Biochemist: The target is a copper-binding protein from Casimicrobium huifangae: MKLKNISPLLLALLTAAALISNSHAADDAKVADKSGKAIVSHTAIGVVKKLDAKSGSVVLAHEPVKSIDWPSMTMAFKVKNPTLFDKLTEGKKIEFVFTQQGRDYVVEAVK

The starting minibinder is: DKELESLFERIRSFIEETFEAAESKNEKDSGISREDLEKLMKLIQKSIKSGGSSKKIRKKIELLKNAYEQYIEDVIFKLLNQ

Modelled complex:
Amino acid sequence: MKLKNISPLLLALLTAAALISNSHAADDAKVADKSGKAIVSHTAIGVVKKLDAKSGSVVLAHEPVKSIDWPSMTMAFKVKNPTLFDKLTEGKKIEFVFTQQGRDYVVEAVK
Amino acid sequence: DKELESLFERIRSFIEETFEAAESKNEKDSGISREDLEKLMKLIQKSIKSGGSSKKIRKKIELLKNAYEQYIEDVIFKLLNQ
């Protein structure tokens, strides 16, 4: 059986994935300031668009995050603490705290 | 500077190719939208042209890469479940 419906989109995505893999441009940015293990947190405001508790993911339509010069965007964040799920109600505007952990942006708290 | 610009241009080129291919299909709610990616690319371009901090520009490019990965994952998921 030959493959059907392999779209140019899938081929383009495979080549893009290969390009995005692994550039070590930013690993040295892990040098801690003075405290050695500081994790920088950021506060943002956004509307919960979708919560996937099974995968631990929340889609947030957030307002600009001026502290790090982020524009308004709709983006998926990881939720590692399941006690936060009750506070992540679809349609609700929340104030939340997140950190960058490697390649993930993780919600740490909902205020 | 020149290295950051080249990196950004290459990433932008891939993103735009994806938009052209995805535009031939109905785009569904993917979390990150085409509009959001375009907004972020314009912000990065503006920062490069105005001579902004290399470190800040690099961080925004990291965000762009992450956002694009989310976009691609959703598109691939929809294609595989079609």

Structural biologist: Every structure and binding effect here comes from prediction, not measurement.

Biochemist: Is Q to E at binder position 70 worth pursuing?

Structural biologist: No, it is predicted to bind worse. Either side chain, on helix 3, rests against target A76 and hydrogen-bonds to its backbone, so the added charge may be the cost. Binder N66 also trades its hydrogen bond to target R103's backbone for one to Y105.

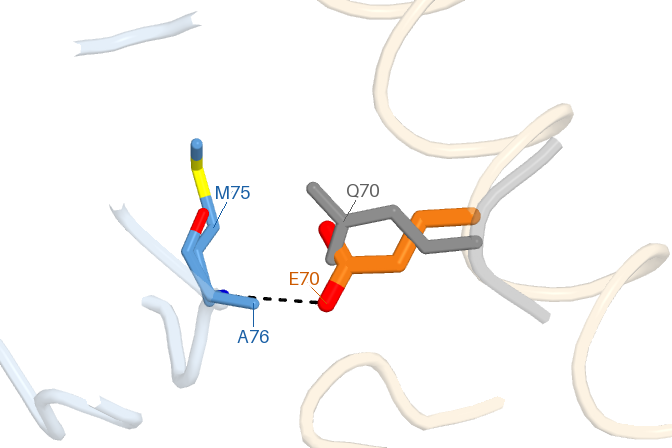
Q to E at position 70 beside target M75 and A76, with the old side chain gray, the new orange and the target blue. Only one of the repeated predictions is pictured each time, with dashes for its possible hydrogen bonds; some don't hold up in repeat predictions, and the text doesn't count them.

Biochemist: Will R to L at position 10 let the binder engage more strongly?

Structural biologist: No, about as strongly in the model. R10, on helix 1, only grazes target L19, and leucine finds no lasting partner. The binder shifts, and its E69 loses a salt bridge to target R103 without apparent cost.

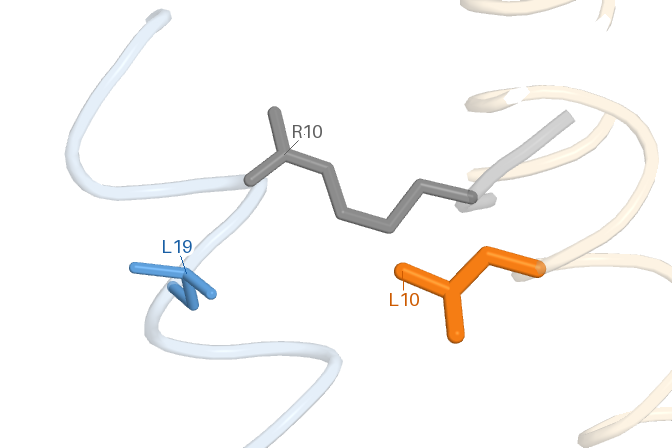
R to L at position 10, with target L19.

Biochemist: Before I order L to F at position 43 with E to N at 62, do they hurt binding?

Structural biologist: Yes, predicted binding suffers. On helix 2, phenylalanine keeps leucine's contact with target P71 and adds D69, while N62 loses a faint touch on target Q100 and Y105. Binder I32 loses its backbone hydrogen bond to target T74. The ring may crowd the target's loop, but either mutation could be responsible.

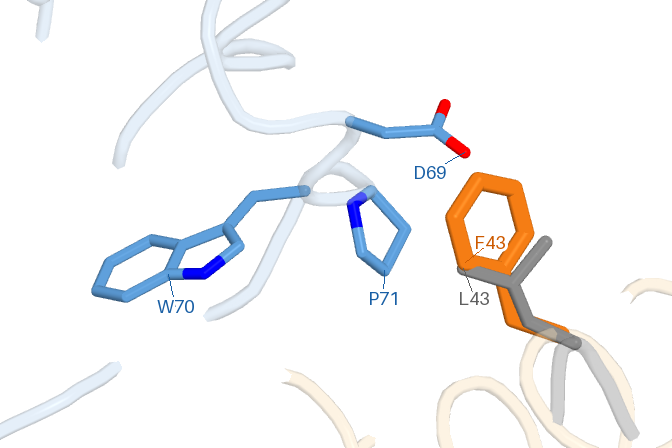
L to F at position 43, with target D69, W70 and P71.

Biochemist: Does L to M at position 63, with Y to I at 68, favour binding or disfavour it?

Structural biologist: Disfavours it, by prediction. L63 nestles among target W70, M73, M75 and Y105; methionine gives up Y105 and reaches P71. Position 68 hardly meets the target either way. The binder shifts and its F14 leaves target T15 and L19, though I can't separate the mutations' effects.

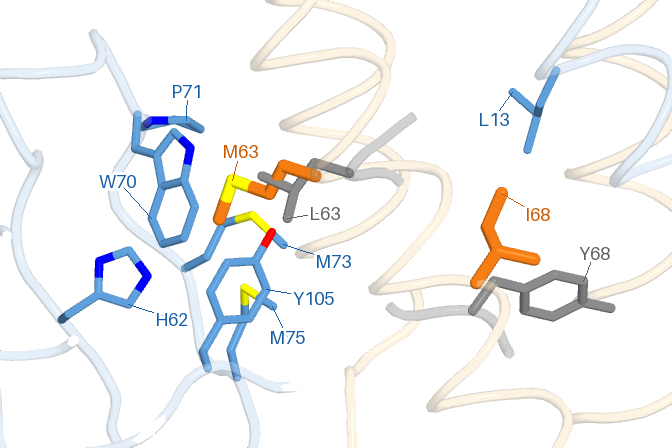
L to M at position 63 and Y to I at 68 near target L13, W70, M75 and Y105, with the old binder laid onto the new pose.

Biochemist: Is binding enhanced by A to L at position 21, K to E at 25 and N to I at 66?

Structural biologist: Yes, the model has it enhanced, and this becomes the template. L21 packs against target L9, which alanine only brushed, while loop position 25 stays free. I66 replaces asparagine's hydrogen bond with packing against target R103, keeping Y105. The pose adjusts, bringing binder F14 against target I20. Better hydrophobic coverage plausibly helps, though no single mutation can take credit.

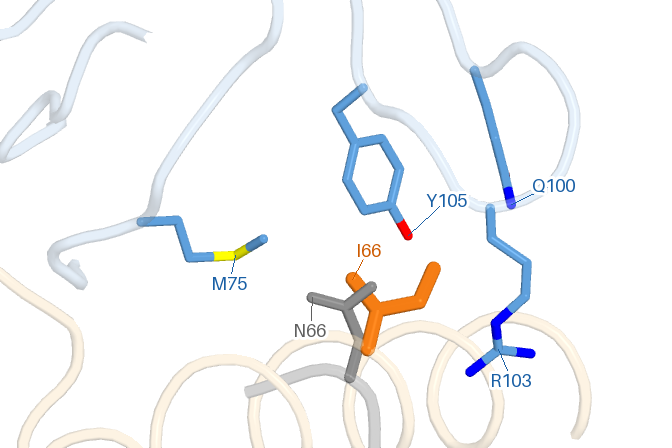
N to I at position 66, with target M75, Q100, R103 and Y105.

Biochemist: Do D to V at position 36, K to Q at 39 and E to D at 69 give the target a stronger partner?

Structural biologist: No, a far weaker one by prediction, with no reliable placement. In the template, D36 hydrogen-bonds to target T74's backbone, K39 to target S72, and E69 to target S21 while pairing with R103. All three are disturbed together, so the cause is unclear.

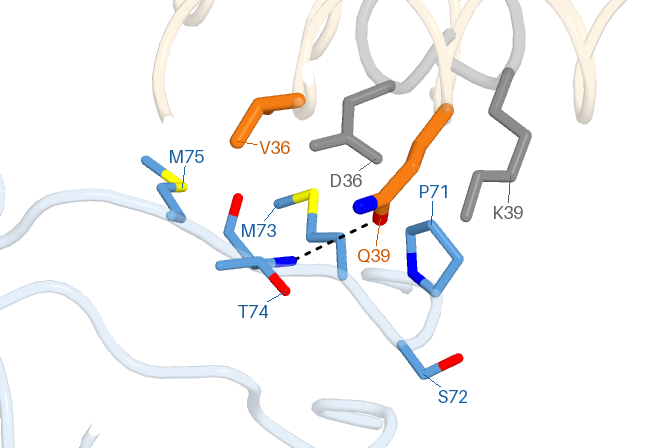
D to V at position 36 and K to Q at 39, with target S72, M73 and T74.

Biochemist: Is L to T at position 43, with D to K at 74, worth pursuing?

Structural biologist: Yes, it is expected to bind better, and becomes the template. Leucine lay against target D69 and P71; threonine merely skims them. Position 74 has no stable contact either way. A smaller, polar residue may suit that loop, or the charge reversal may help, but the contacts don't explain the gain.

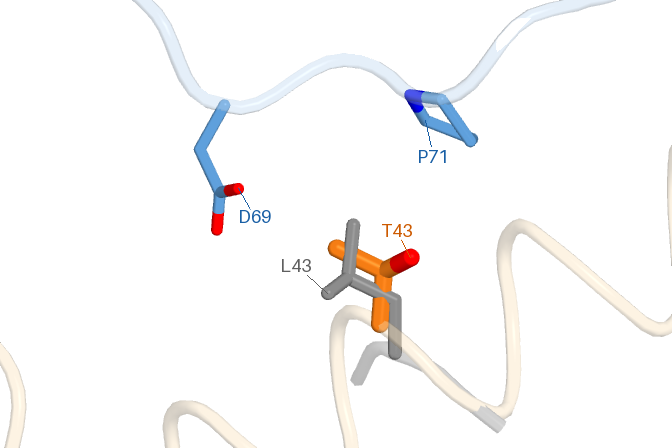
L to T at position 43, with target D69 and P71.

Biochemist: Will D to G at position 36 and T to N at 43 make it engage more strongly?

Structural biologist: No, about as strongly, the model suggests. Glycine gives up aspartate's contact with target M73 and hydrogen bond to T74. Meanwhile N43 settles against target P71, and binder L40 reaches M73, perhaps compensating. That hydrogen bond looks dispensable here.

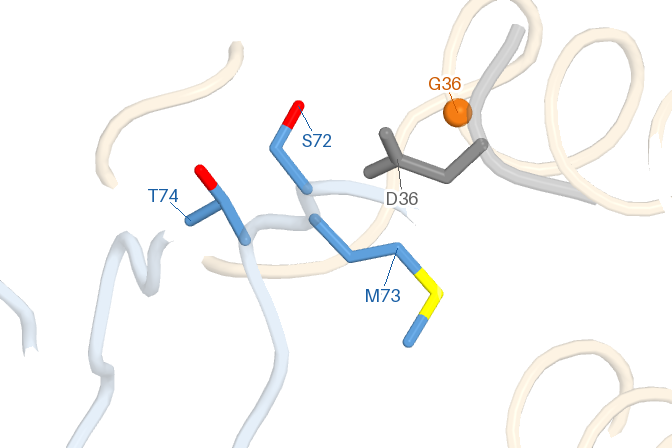
D to G at position 36, with target S72, M73 and T74.

Biochemist: Would L to F at position 21, with D to N at 29, hurt binding?

Structural biologist: No, it's essentially neutral in the prediction. L21 now lies against target L13, a contact phenylalanine loses, and loop residue N29 only brushes target K49 and V59. After a shift, binder I76 covers L13, possibly making up the difference.

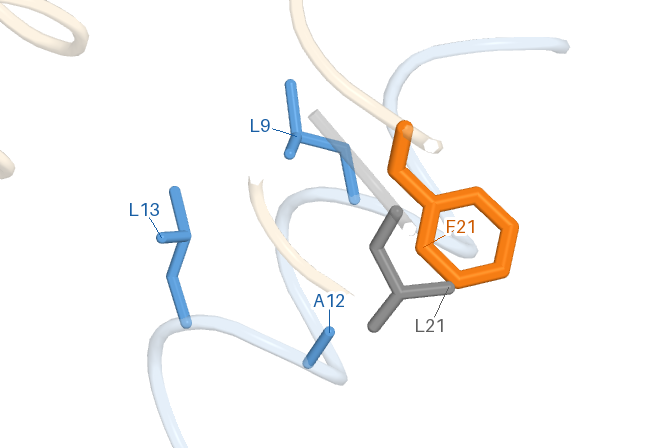
L to F at position 21, with target L9, A12 and L13.

Biochemist: Do L to I at position 21, D to Y at 36 and Y to F at 68 favour binding?

Structural biologist: They strongly disfavour it in the model, leaving no trustworthy pose. Previously L21 met target L13, and Y68 just grazed target A17. Tyrosine may be too bulky for D36's place beside target M73 and T74, but it isn't tested alone.

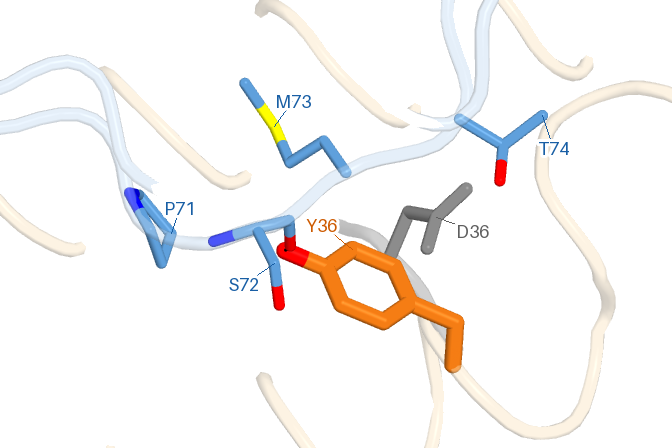
D to Y at position 36, with target P71, S72, M73 and T74.

Biochemist: Is binding enhanced by L to I at position 79?

Structural biologist: No, predicted binding is essentially unaltered. This residue, late in helix 3, moves from target I6 to L9, apparently swapping one hydrophobic contact for an equivalent.

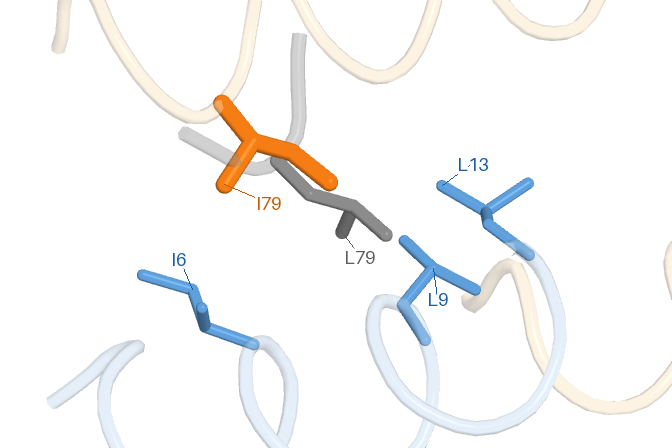
L to I at position 79, with target I6, L9 and L13.

Biochemist: Do L to I at position 21, L to R at 40 and E to D at 69 make a stronger partner?

Structural biologist: No, a much weaker one is predicted, without a dependable pose. Arginine puts charge where L40 packed against target P71, and the shorter aspartate may not reach target R103. I21, replacing the leucine against target L13, has also featured in another collapse, so all three are suspects.

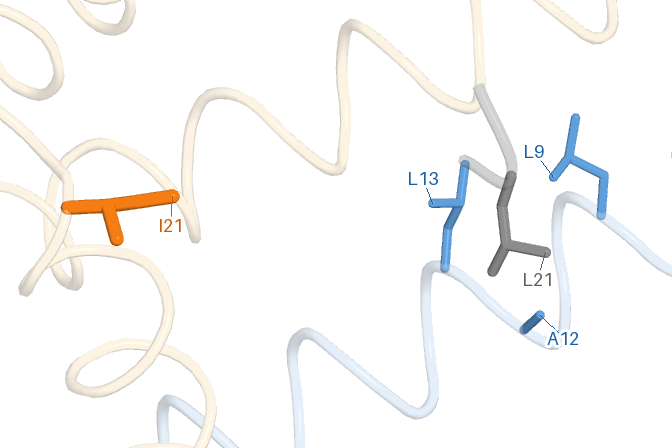
L to I at position 21 near target L9, A12 and L13, with the variant laid onto the earlier design's pose.

Biochemist: Is the variant with K to V at position 39, E to F at 62 and E to I at 69 worth pursuing?

Structural biologist: Not for binding; the prediction is about unchanged. V39 keeps target P71 but loses the hydrogen bonds to S72. F62 replaces a hydrogen bond to target Q100 with packing on Q100 and Y105, and removes a negative charge near target D28. I69 trades the salt bridge with target R103 for contact with I20. In the shifted pose, packing seems to offset the polar losses.

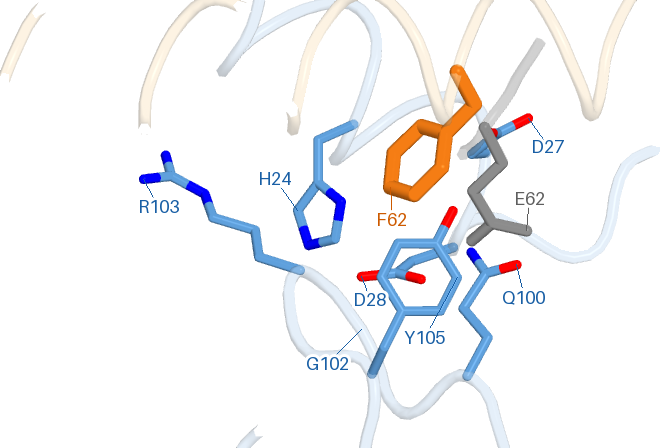
E to F at position 62, with target D28, Q100 and Y105.

Biochemist: Will L to V at position 63, I to V at 66 and I to V at 72 strengthen engagement?

Structural biologist: No, modelled strength is about the same. V63 loses target M73 but holds W70, M75 and Y105; V66 loses R103 but holds Y105. V72 sits more firmly against target L13. Smaller hydrophobic residues evidently preserve enough packing.

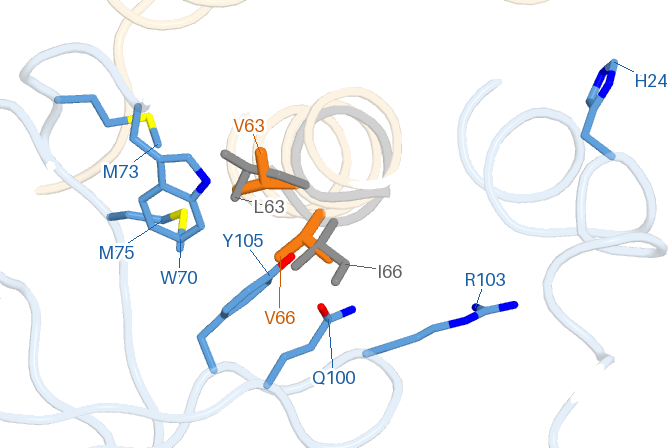
L to V at position 63 and I to V at 66, with target W70, M75, R103 and Y105.

Biochemist: Before I order I to P at position 32, does it hurt binding?

Structural biologist: No, it is predicted to help, and becomes the template. This loop residue trades a backbone hydrogen bond with target T74 for packing against T74 and M75. The binder shifts, and its D29 gains a salt bridge to target K49. Proline's ring may both fit the target's strand and stiffen the loop.

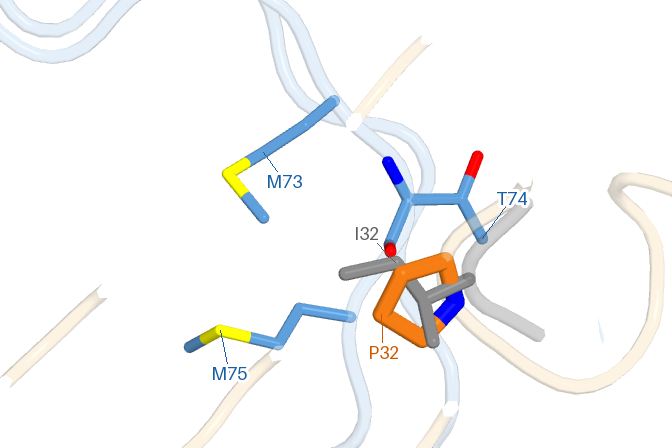
I to P at position 32, with target M73, T74 and M75.

Biochemist: Do E to R at position 20, L to F at 63 and I to M at 72 favour binding or disfavour it?

Structural biologist: Neither, the model suggests. F63 keeps leucine's target partners and adds M73. Position 20 stays out of contact, and M72 loses a light touch on target L13 and A17. The patch around 63 seems to accept a ring without clear benefit.

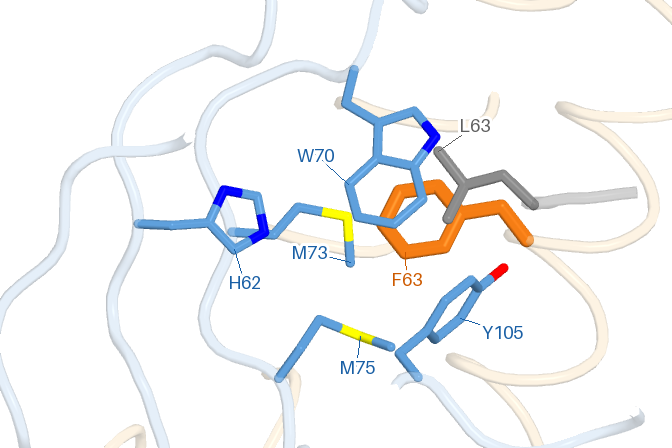
L to F at position 63, with target W70, M73, M75 and Y105.

Biochemist: Is binding enhanced by D to V at position 36 alone?

Structural biologist: No, greatly diminished in the prediction. Valine still meets target M73 but cannot hydrogen-bond to T74. Binder P32 also loses T74, and binder K39 its bonds to target S72. Since glycine was tolerated in another variant, I infer that a branched, nonpolar group against this backbone disrupts its neighbours, beyond the missing bond.

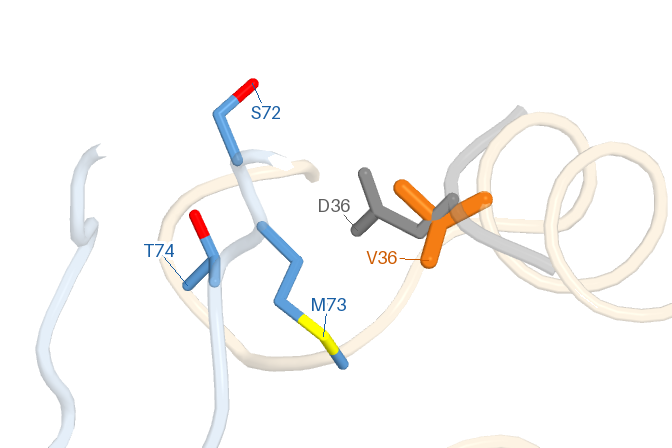
D to V at position 36, with target S72, M73 and T74.

Biochemist: Does I to W at position 66 give the target a stronger partner?

Structural biologist: No, a far weaker one is expected. Tryptophan keeps target Y105 but leaves R103 for M75, and binder E62 loses its hydrogen bond to target Q100. With isoleucine and valine both accommodated, the ring is probably too large.

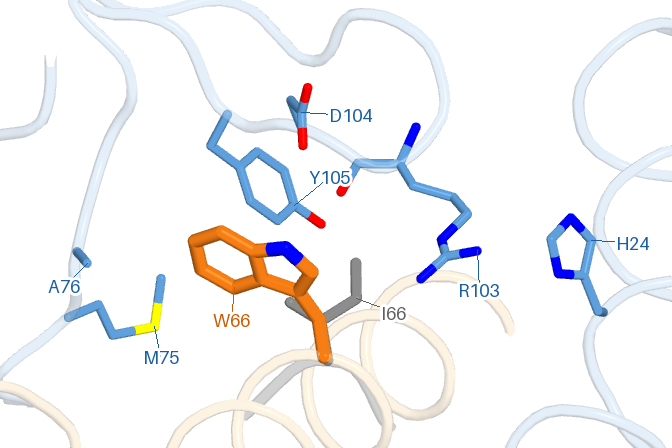
I to W at position 66, with target M75, R103 and Y105.

Biochemist: Which design comes out best?

Structural biologist: The template carrying L21, E25, P32, T43, I66 and K74, with a confidently modelled interface and far better predicted binding than the start: DKELESLFERIRSFIEETFELAESENEKDSGPSREDLEKLMKTIQKSIKSGGSSKKIRKKIELLKIAYEQYIEKVIFKLLNQ

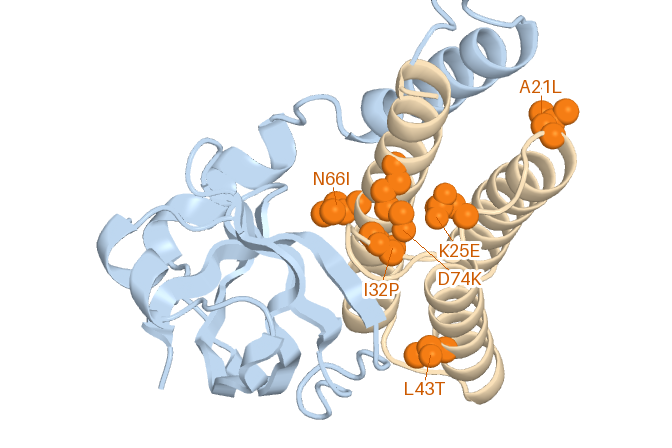
The final complex, with the target pale blue, the binder pale orange and side chains differing from the start as orange spheres.

Biochemist: What does this target want from a binder?

Structural biologist: The predictions favour hydrophobic coverage of two surfaces. Binder F14 and I76 cover the target's helical stretch from L10 to I20. On the other surface, binder L63 meets target W70, M75 and Y105, with some latitude in size, while a compact aliphatic residue at 66 covers Y105.

Along target P71 to M75, they favour binder proline at 32, aspartate at 36, leucine at 40 and probably a small polar residue at 43. Glutamine beats glutamate at 70, against target A76. Binder D29, K39, K60, E62 and E69 add polar links, although those from 39, 62 and 69 appear exchangeable for packing.

Above all, they argue against valine at 36 and tryptophan at 66. Isoleucine at 21, tyrosine at 36, arginine at 40 and aspartate at 69 also deserve caution, though they fare badly only in combinations.